# Mutating a minibinder against an RsmD family RNA methyltransferase

The target is an RsmD family RNA methyltransferase from Planctomycetia.

Target sequence: MAARSSRRRSNSKKANGPSRAARDPNETSGPTTLRIVGGSFRGRKIAYSGDRTVRPMKDRTREALFNLVGPDVKQMHAIDLFGGTGALAIESISRGAPSATIIERHLPSSRIIRQNLKMLDLEGRIQLIVGNAFAFGKKPDAPTDQPWLVFCCPPYRFFQDKRDELVELVENLYQLAPATSQIVVEAEIGFDFQTLPFAEWDCRTYAPALIGIADKPGPEDDA

Starting binder sequence: MSYRTVHNKVSSLVKIVEKGKLNSLESIDFGIYRLENYLRRLERLLKKLKKSKKSKKAKKKLRKKIRRMMRRARRAIRRLKRKYEDVKRKEQ

This is the structural model for those sequences.
């Protein structure tokens, strides 16, 4: 349905705030587009549902994160474990990553991601896996001949509801990641990164998020 | 974390700072924080080197390399701290 498609709203998602009453129900889901903030697609807009349960990382936080990764992204395969909008994978490609994988289990979100990939002609460079990130993490289908840039940015409730699964997911990916890979975790404020003791985390708060970055060591050539 | 890994990460981040690529309060702050963490890792490497079985010559060479990298990180941190205040005034 064109009208349903243009709205991109889940009927079961009533989490949008009360200021969403413009049409009676004048619900306007939050912003329905996101801006790519750097690289070859800078300024391009991608669609997302506006569903409050799919909250993309703020533009300023995304910009900060990718500027800190810098040109190293050009050597990396990005992996976006909780795709949502696909913005993190698309931003990675925009900044020069050769390829990316997006995992998203929510069918309406996956359809929007496919639309964005088609619009940007990225279907050949970004693999969308409609499925469970926790299953992906056990046997990741990703290239192993280049370092990874892994984004673990789940819904905040998963840090309570699925803590053990998140720990296993991040640990498995950290252990399997090629040398010089980076793992980025977005958590809610208050999350204790000692819960992820297998890596040394650089953690910083950028409300409403707590961002952790871990580096996978490169080859050791001296003992 | 090995010296080679810390060296490569510090060098990469210092170059990003020198090229003026960190321009938002969030990115500048995160850059300072990551450089400060790398400084702590370099400090741990100096302590580990002191206790190692390497020759006195080898220890002296590696200690100089580590201290040079620490000076580069400190310089980049100072530059970022100044830039943070400048950007903060503009965004106030």
């Amino acid at each position: 349905m064109a009208a349903r498609s243009s709205r991109r709203r889940s009927n079961s998602k009533k989490a949008n705030g009360p200021s969403r009453a413009a049409r009676d129900p004048n619900e306007t889901s939050g912003p329905t587009t996101l801006r790519i903030v750097g690289g070859s697609f800078r300024g391009r807009k991608i669609a997302y549902s506006g569903d409050r349960t799919v909250r993309p990382m703020k533009d300023r936080t995304r910009e900060a994160l990718f500027n800190l990764v810098g040109p190293d992204v050009k050597q990396m395969h990005a992996i976006d474990l909780f795709g949502g909008t696909g913005a993190l994978a698309i931003e990675s490609i925009s900044r020069g990553a050769p390829s990316a994988t997006i995992i998203e289990r929510h069918l309406p979100s996956s359809r929007i991601i496919r639309q964005n990939l088609k619009m940007l002609d990225l279907e050949g460079r970004i693999q969308l896996i409609v499925g469970n990130a926790f299953a992906f993490g056990k046997k990741p289908d990703a290239p192993t001949d280049q370092p990874w840039l892994v984004f673990c940015c789940p819904p905040y409730r998963f840090f309570q509801d699925k803590r053990d699964e998140l720990v296993e997911l991040v640990e498995n990916l950290y252990q399997l990641a090629p040398a010089t890979s980076q793992i980025v975790v977005e958590a809610e404020i208050g999350f204790d990164f000692q819960t992820l003791p297998f890596a040394e985390w650089d953690c910083r708060t950028y409300a409403p998020a707590l961002i952790g970055i871990a580096d996978k060591p490169g080859p050791e050539d001296d003992a | 974390m090995s010296y080679r890994t810390v060296h490569n990460k510090v060098s990469s981040l210092v170059k990003i700072v020198e090229k003026g690529k960190l321009n938002s309060l969030e990115s500048i702050d995160f850059g300072i924080y990551r450089l400060e963490n790398y400084l702590r890792r370099l400090e741990r490497l100096l302590k580990k080197l002191k206790k190692s079985k390497k020759s006195k010559k080898a220890k002296k060479k590696l200690r100089k390399k580590i201290r040079r990298m620490m000076r580069r990180a400190r310089r980049a941190i100072r530059r970022l701290k100044r830039k943070y205040e400048d950007v903060k005034r503009k965004e106030q």

Every structure and outcome here comes from computational prediction, and none has been measured in an experiment.

## The first helix, the loops and the second helix's arginine 34

Q: What do the binder mutations S2R and K21L do together? S2 only grazes target E220, and the backbone of loop residue K21 hydrogen bonds to target N67.

A: The pair is predicted to bind worse, so the starting design stays. The variant has no reliable placement on the target, leaving the cause unclear.

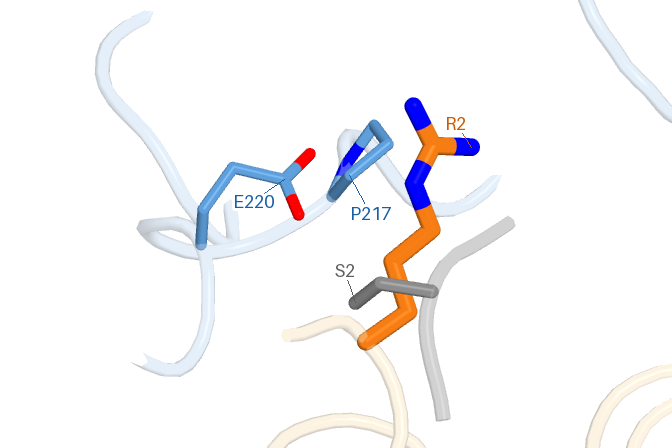
S2R near target P217 and E220, with the old side chain gray, the new one orange and target residues blue. Only one of the repeated predictions is pictured each time, with dashes for its possible hydrogen bonds; the text counts only contacts that most of the models share.

Q: What about R34A, in the binder's second helix? R34 rests against target D202 and I213 and forms salt bridges with D202 and D215.

A: It is predicted to weaken binding greatly and is dropped. No trustworthy pose emerges, but alanine has neither the charge nor the reach to engage those aspartates, which probably explains the loss.

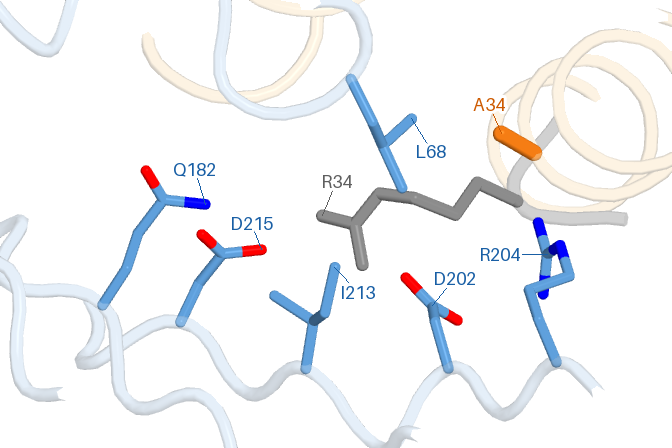
R34A beside target D202, I213 and D215.

Q: How does R34Y fare alongside S2D? These replace the same arginine at target D202 and D215, and the serine near target E220.

A: This trial scores far below the starting design, with no dependable pose. Losing the arginine's salt bridges is a plausible cause, though S2D may contribute.

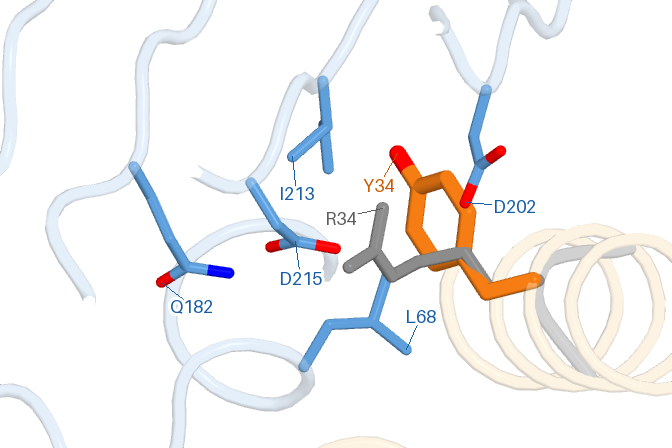
R34Y laid onto the earlier design's pose, near target D202, I213 and D215.

Q: What happens with L13M, where the first helix's leucine just brushes target L68?

A: Binding is predicted to weaken, and leucine stays. The variant's position is uncertain, and so faint an original contact does not explain the result.

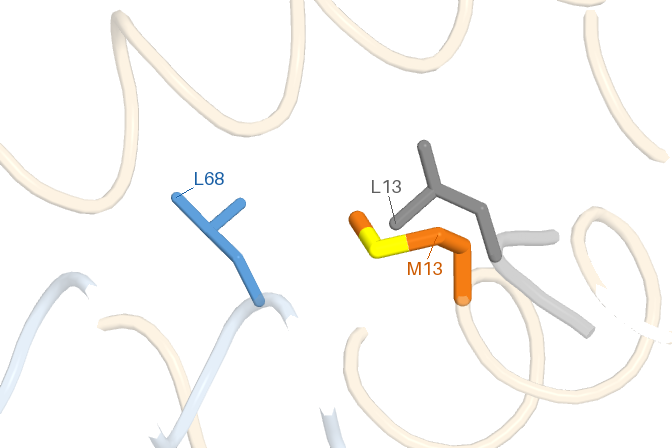
L13M next to target L68.

## The second helix's position 33 and the connecting loop

Q: What comes of pairing S2G with Y33V? Binder S2 skims target E220, while Y33 lies along target D202, C203 and R204 and hydrogen bonds to the C203 backbone.

A: The pair is predicted to bind far better, and both mutations are carried forward. G2 still hardly meets target E220, and V33 touches only target R204. Elsewhere, binder K9 gains a hydrogen bond to the target's T180 backbone, and binder D29 and F30 settle against target R204 and D202, respectively. Binder D29 loses its hydrogen bond to target Y206, and binder R41 its packing against target E200. A smaller residue at 33 may let the helix seat differently, but neither mutation is tested alone.

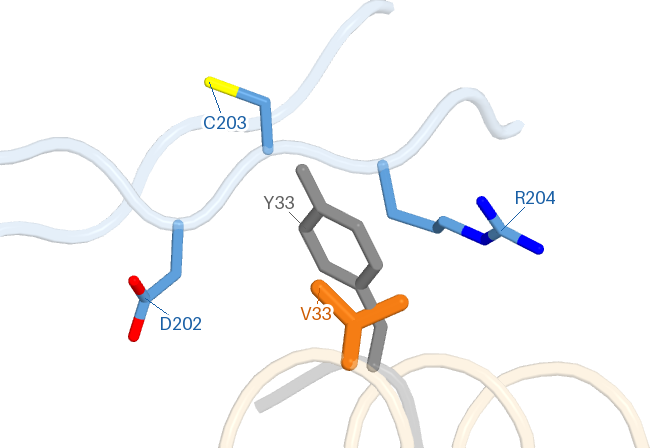
Y33V beside target D202, C203 and R204.

Q: What does the charge reversal K21D do? In the best design so far, K21 makes only glancing contact with target N67.

A: It is predicted to stabilize the complex and is kept. D21 touches N67 just as lightly, so the contacts offer no explanation.

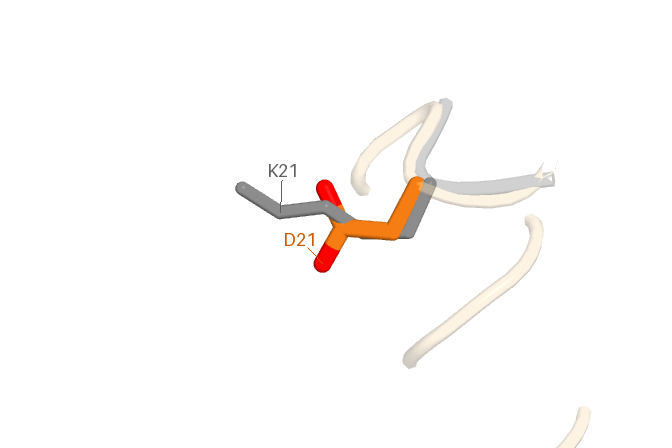
K21D, with no target residue near enough to be drawn.

## Salt bridges to the target's acidic residues

Q: How does R41K compare, given that binder R41 forms salt bridges with target E200 and D202?

A: It scores below the best design so far. K41 leans on E200 and keeps that salt bridge but loses the one to D202. Arginine's broader charged tip probably spans the two acids more easily.

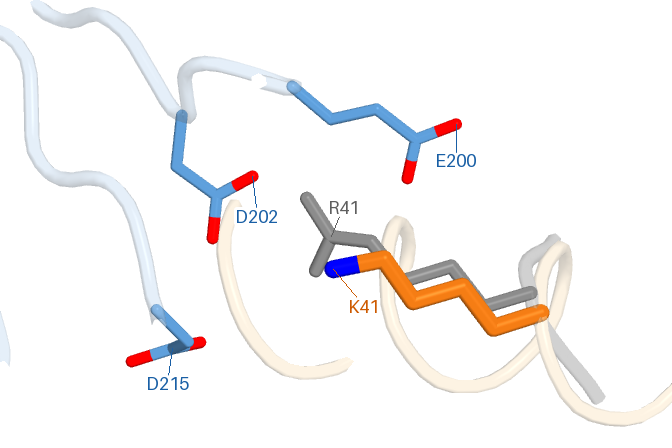
R41K with target E200, D202 and D215.

Q: And the opposite swap, K9R, in the first helix? K9 lies against target D215, forms a salt bridge with it, and hydrogen bonds to the target's T180 backbone.

A: This variant is predicted to bind worse and is set aside. R9 keeps both polar links, adds a salt bridge to target D72, and shifts its packing from D215 to target Q182, which also gains a hydrogen bond from binder R34. These contacts do not account for the decline: extra interactions need not improve a prediction.

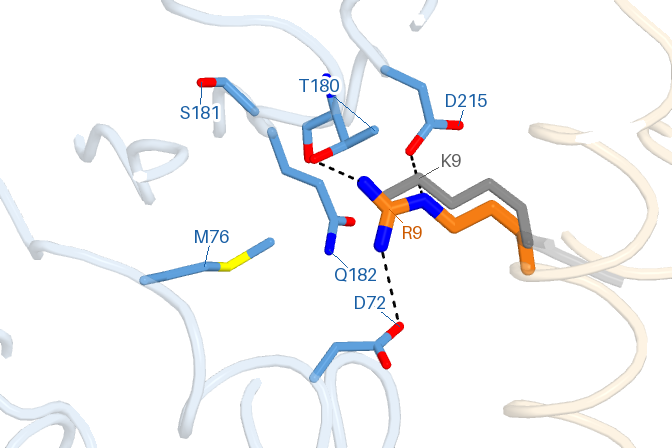
K9R among target D72, T180, Q182 and D215.

## The middle of the second helix

Q: What follows from T5M with F30Q? Binder T5 touches target P217 and hydrogen bonds to the G218 backbone. Binder F30 nestles among target L68, D202, C203, R204, Y206, I211 and I213.

A: Together they are predicted to destabilize the complex severely, and neither is kept. No reliable pose results. Polar glutamine probably suits this largely hydrophobic pocket poorly, but losing the threonine's hydroxyl could matter too.

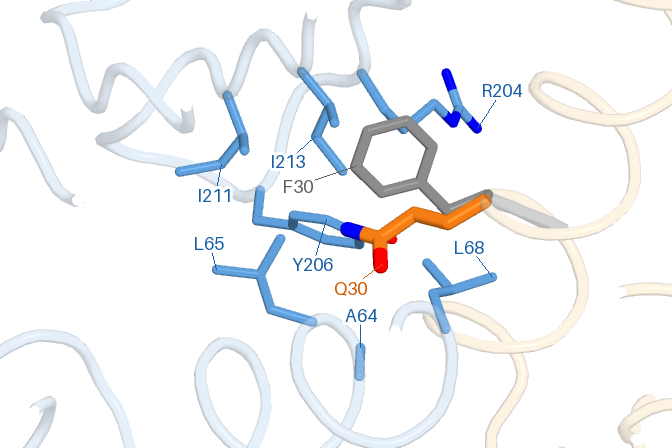
F30Q laid onto the earlier design's pose, among target L68, Y206, I211 and I213.

Q: What about D29E with R34N? Binder D29 touches target R204 and pairs with its charge, while binder R34 bridges target D202 and D215.

A: The variant scores far below the best design so far and cannot be placed with confidence. Short, neutral asparagine cannot replace the arginine's salt bridges, a likely cause, although this trial does not separate the mutations.

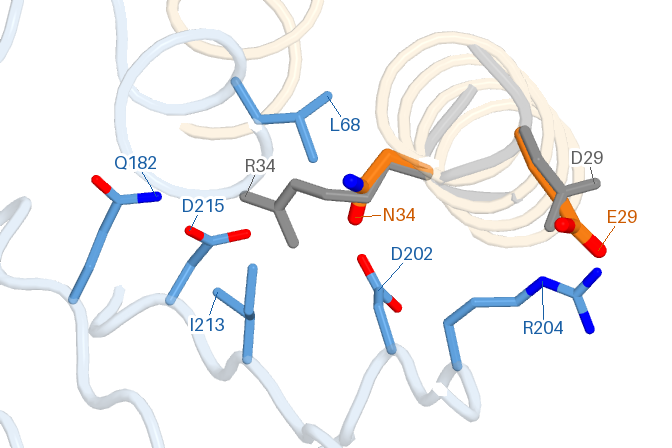
R34N and D29E laid onto the earlier design's pose, near target D202, R204 and D215.

Q: How do two phenylalanines, L22F and R34F, fare? In the binder's loop, L22 rests on target N67 and L68, while R34 meets target D202, I213 and D215.

A: Predicted binding is much weaker, so both are discarded. The pose is again uncertain. Lost charge at 34, added bulk at 22, or both could be responsible.

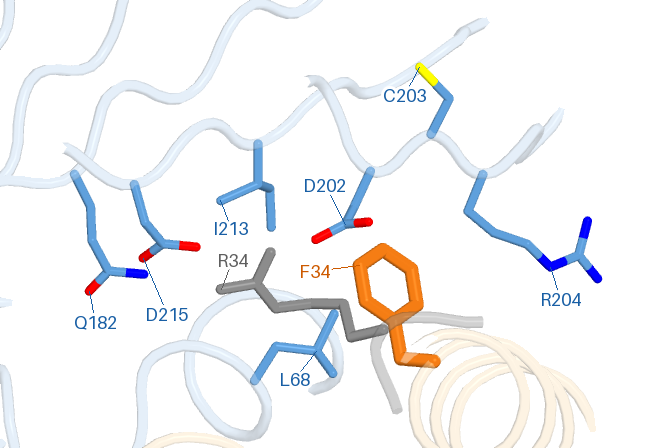
R34F near target L68, D202, I213 and D215.

Q: What do R4M and F30Y do together? Binder R4 only skirts target E220 and D221, and F30 fills the pocket lined by target L68, Y206, I211 and I213.

A: They are predicted to bind worse than the best design so far. M4 grazes target D221. Y30 stays in the pocket, touches target L65, and hydrogen bonds to the backbones of target D202 and I211, while binder R41 regains packing against target E200. Burying a hydroxyl may cost more than those bonds return, though R4M could share the blame.

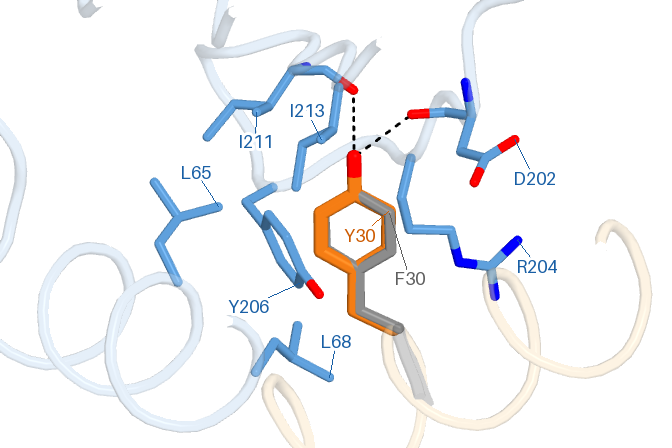
F30Y among target L65, L68, D202, Y206, I211 and I213.

Q: What does D29E do alone, lengthening the binder side chain that pairs with target R204?

A: It is predicted to weaken binding, so aspartate stays. E29 keeps both the packing and the salt bridge, so the contacts give no clear reason. The drop is smaller than when R34N accompanies it, suggesting that R34N adds harm of its own.

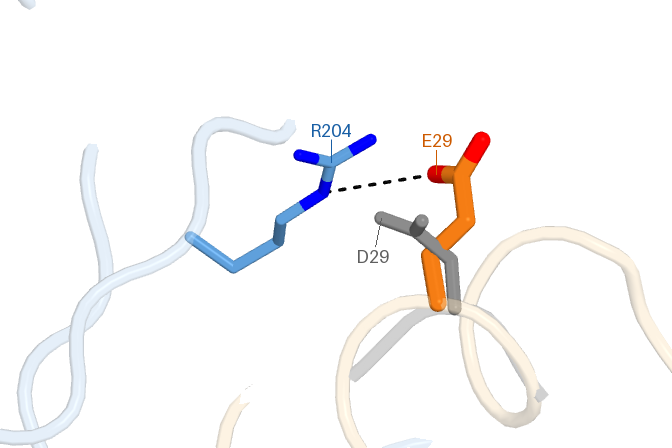
D29E beside target R204.

## Around the target's D215 and L68

Q: What happens when K9R comes with I28A? Binder K9 engages target D215 and the T180 backbone, while I28, in the second helix, has no lasting contact with the target.

A: The combination is predicted to strengthen binding and becomes the best design so far. R9 forms salt bridges with target D72 and D215 and stays packed against D215, and binder R34 gains a hydrogen bond to target Q182. Because K9R alone scores below the same parent, I28A makes the difference, by itself or together with R9. A28 has no consistent target contact either, so its effect is presumably indirect, perhaps through how the binder's helices sit.

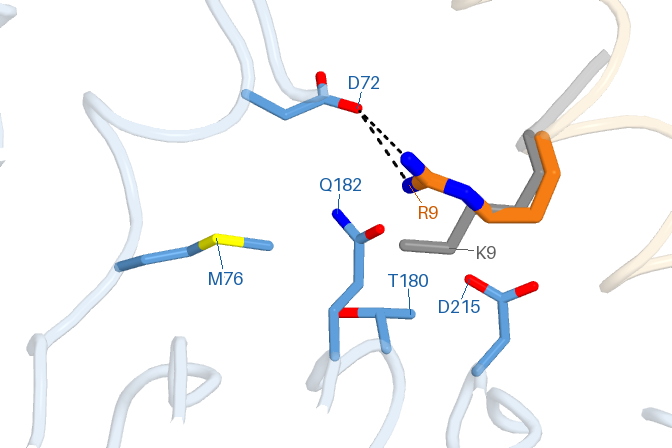
K9R with target D72, T180, Q182 and D215.

Q: How does L22F fare alone, replacing the binder leucine that lies against target N67 and L68?

A: It scores far below the best design so far, and leucine is retained. F22 touches the same residues, but binder M1 and L13 now rest on target D215 and L68, respectively, and binder T5 loses its packing against target P217. These scattered changes suggest that the larger ring shifts the first helix.

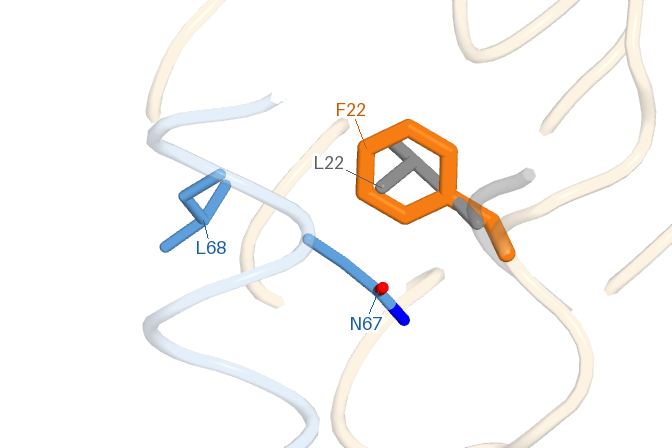
L22F against target N67 and L68.

Q: What about R34L? Binder R34 now hydrogen bonds to target Q182, lies against D202 and I213, and forms salt bridges with D202 and D215.

A: The mutation is predicted to destabilize the complex and is not kept. L34 touches target L68 and D202 but makes none of the polar links, and binder R41 picks up packing against target E200. Leucine's nonpolar contacts may partly offset the lost charge, which could explain a milder drop than alanine causes in the starting design.

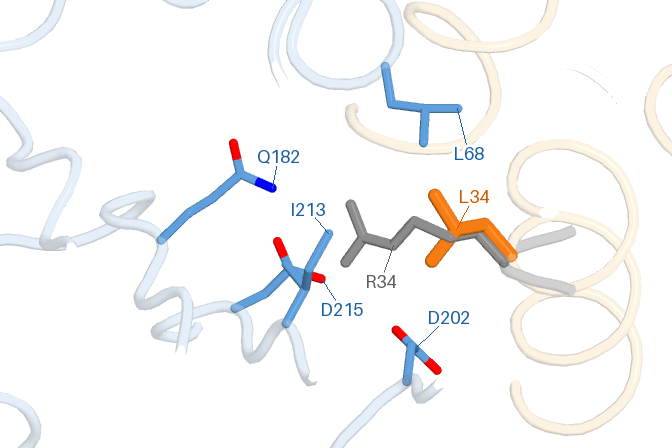
R34L near target L68, Q182, D202 and D215.

## The whole interface

The best design overall carries S2G, K9R, K21D, I28A and Y33V. It is predicted to bind far better than the start, and its modelled interface is confident.

Final binder sequence: MGYRTVHNRVSSLVKIVEKGDLNSLESADFGIVRLENYLRRLERLLKKLKKSKKSKKAKKKLRKKIRRMMRRARRAIRRLKRKYEDVKRKEQ

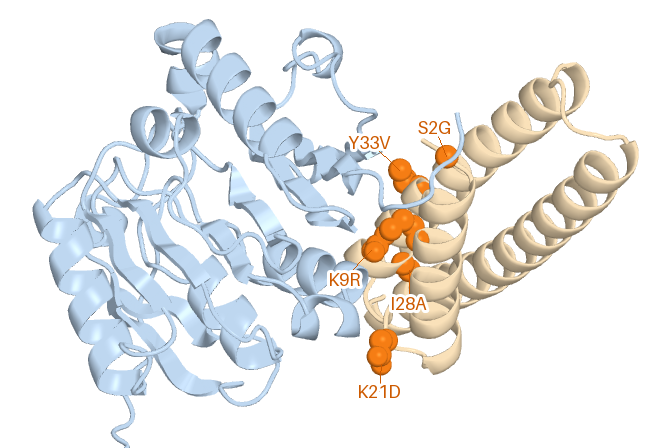
The final complex, with the target pale blue, the binder pale orange and side chains that differ from the start as orange spheres.

The predictions favor a binder that meets this target's acidic residues with long, positive side chains. Binder R34, at target D202 and D215, has the clearest support, since every variant lacking it scores lower. Arginine is also preferred to lysine at binder position 41, facing target E200 and D202. Binder R9, at target D72 and D215, is favored only in company with A28.

Beside these charges, the predictions favor closely fitted hydrophobic residues: binder F30 in the pocket of target L68, Y206, I211 and I213, and binder L22 against target N67 and L68. They also prefer aspartate at binder positions 21 and 29, and a compact V33 together with G2.

They disfavor a neutral residue at binder position 34, phenylalanine at 22, glutamate at 29 and methionine at 13. Polar groups at 30 also look unfavorable, though that evidence comes only from paired mutations.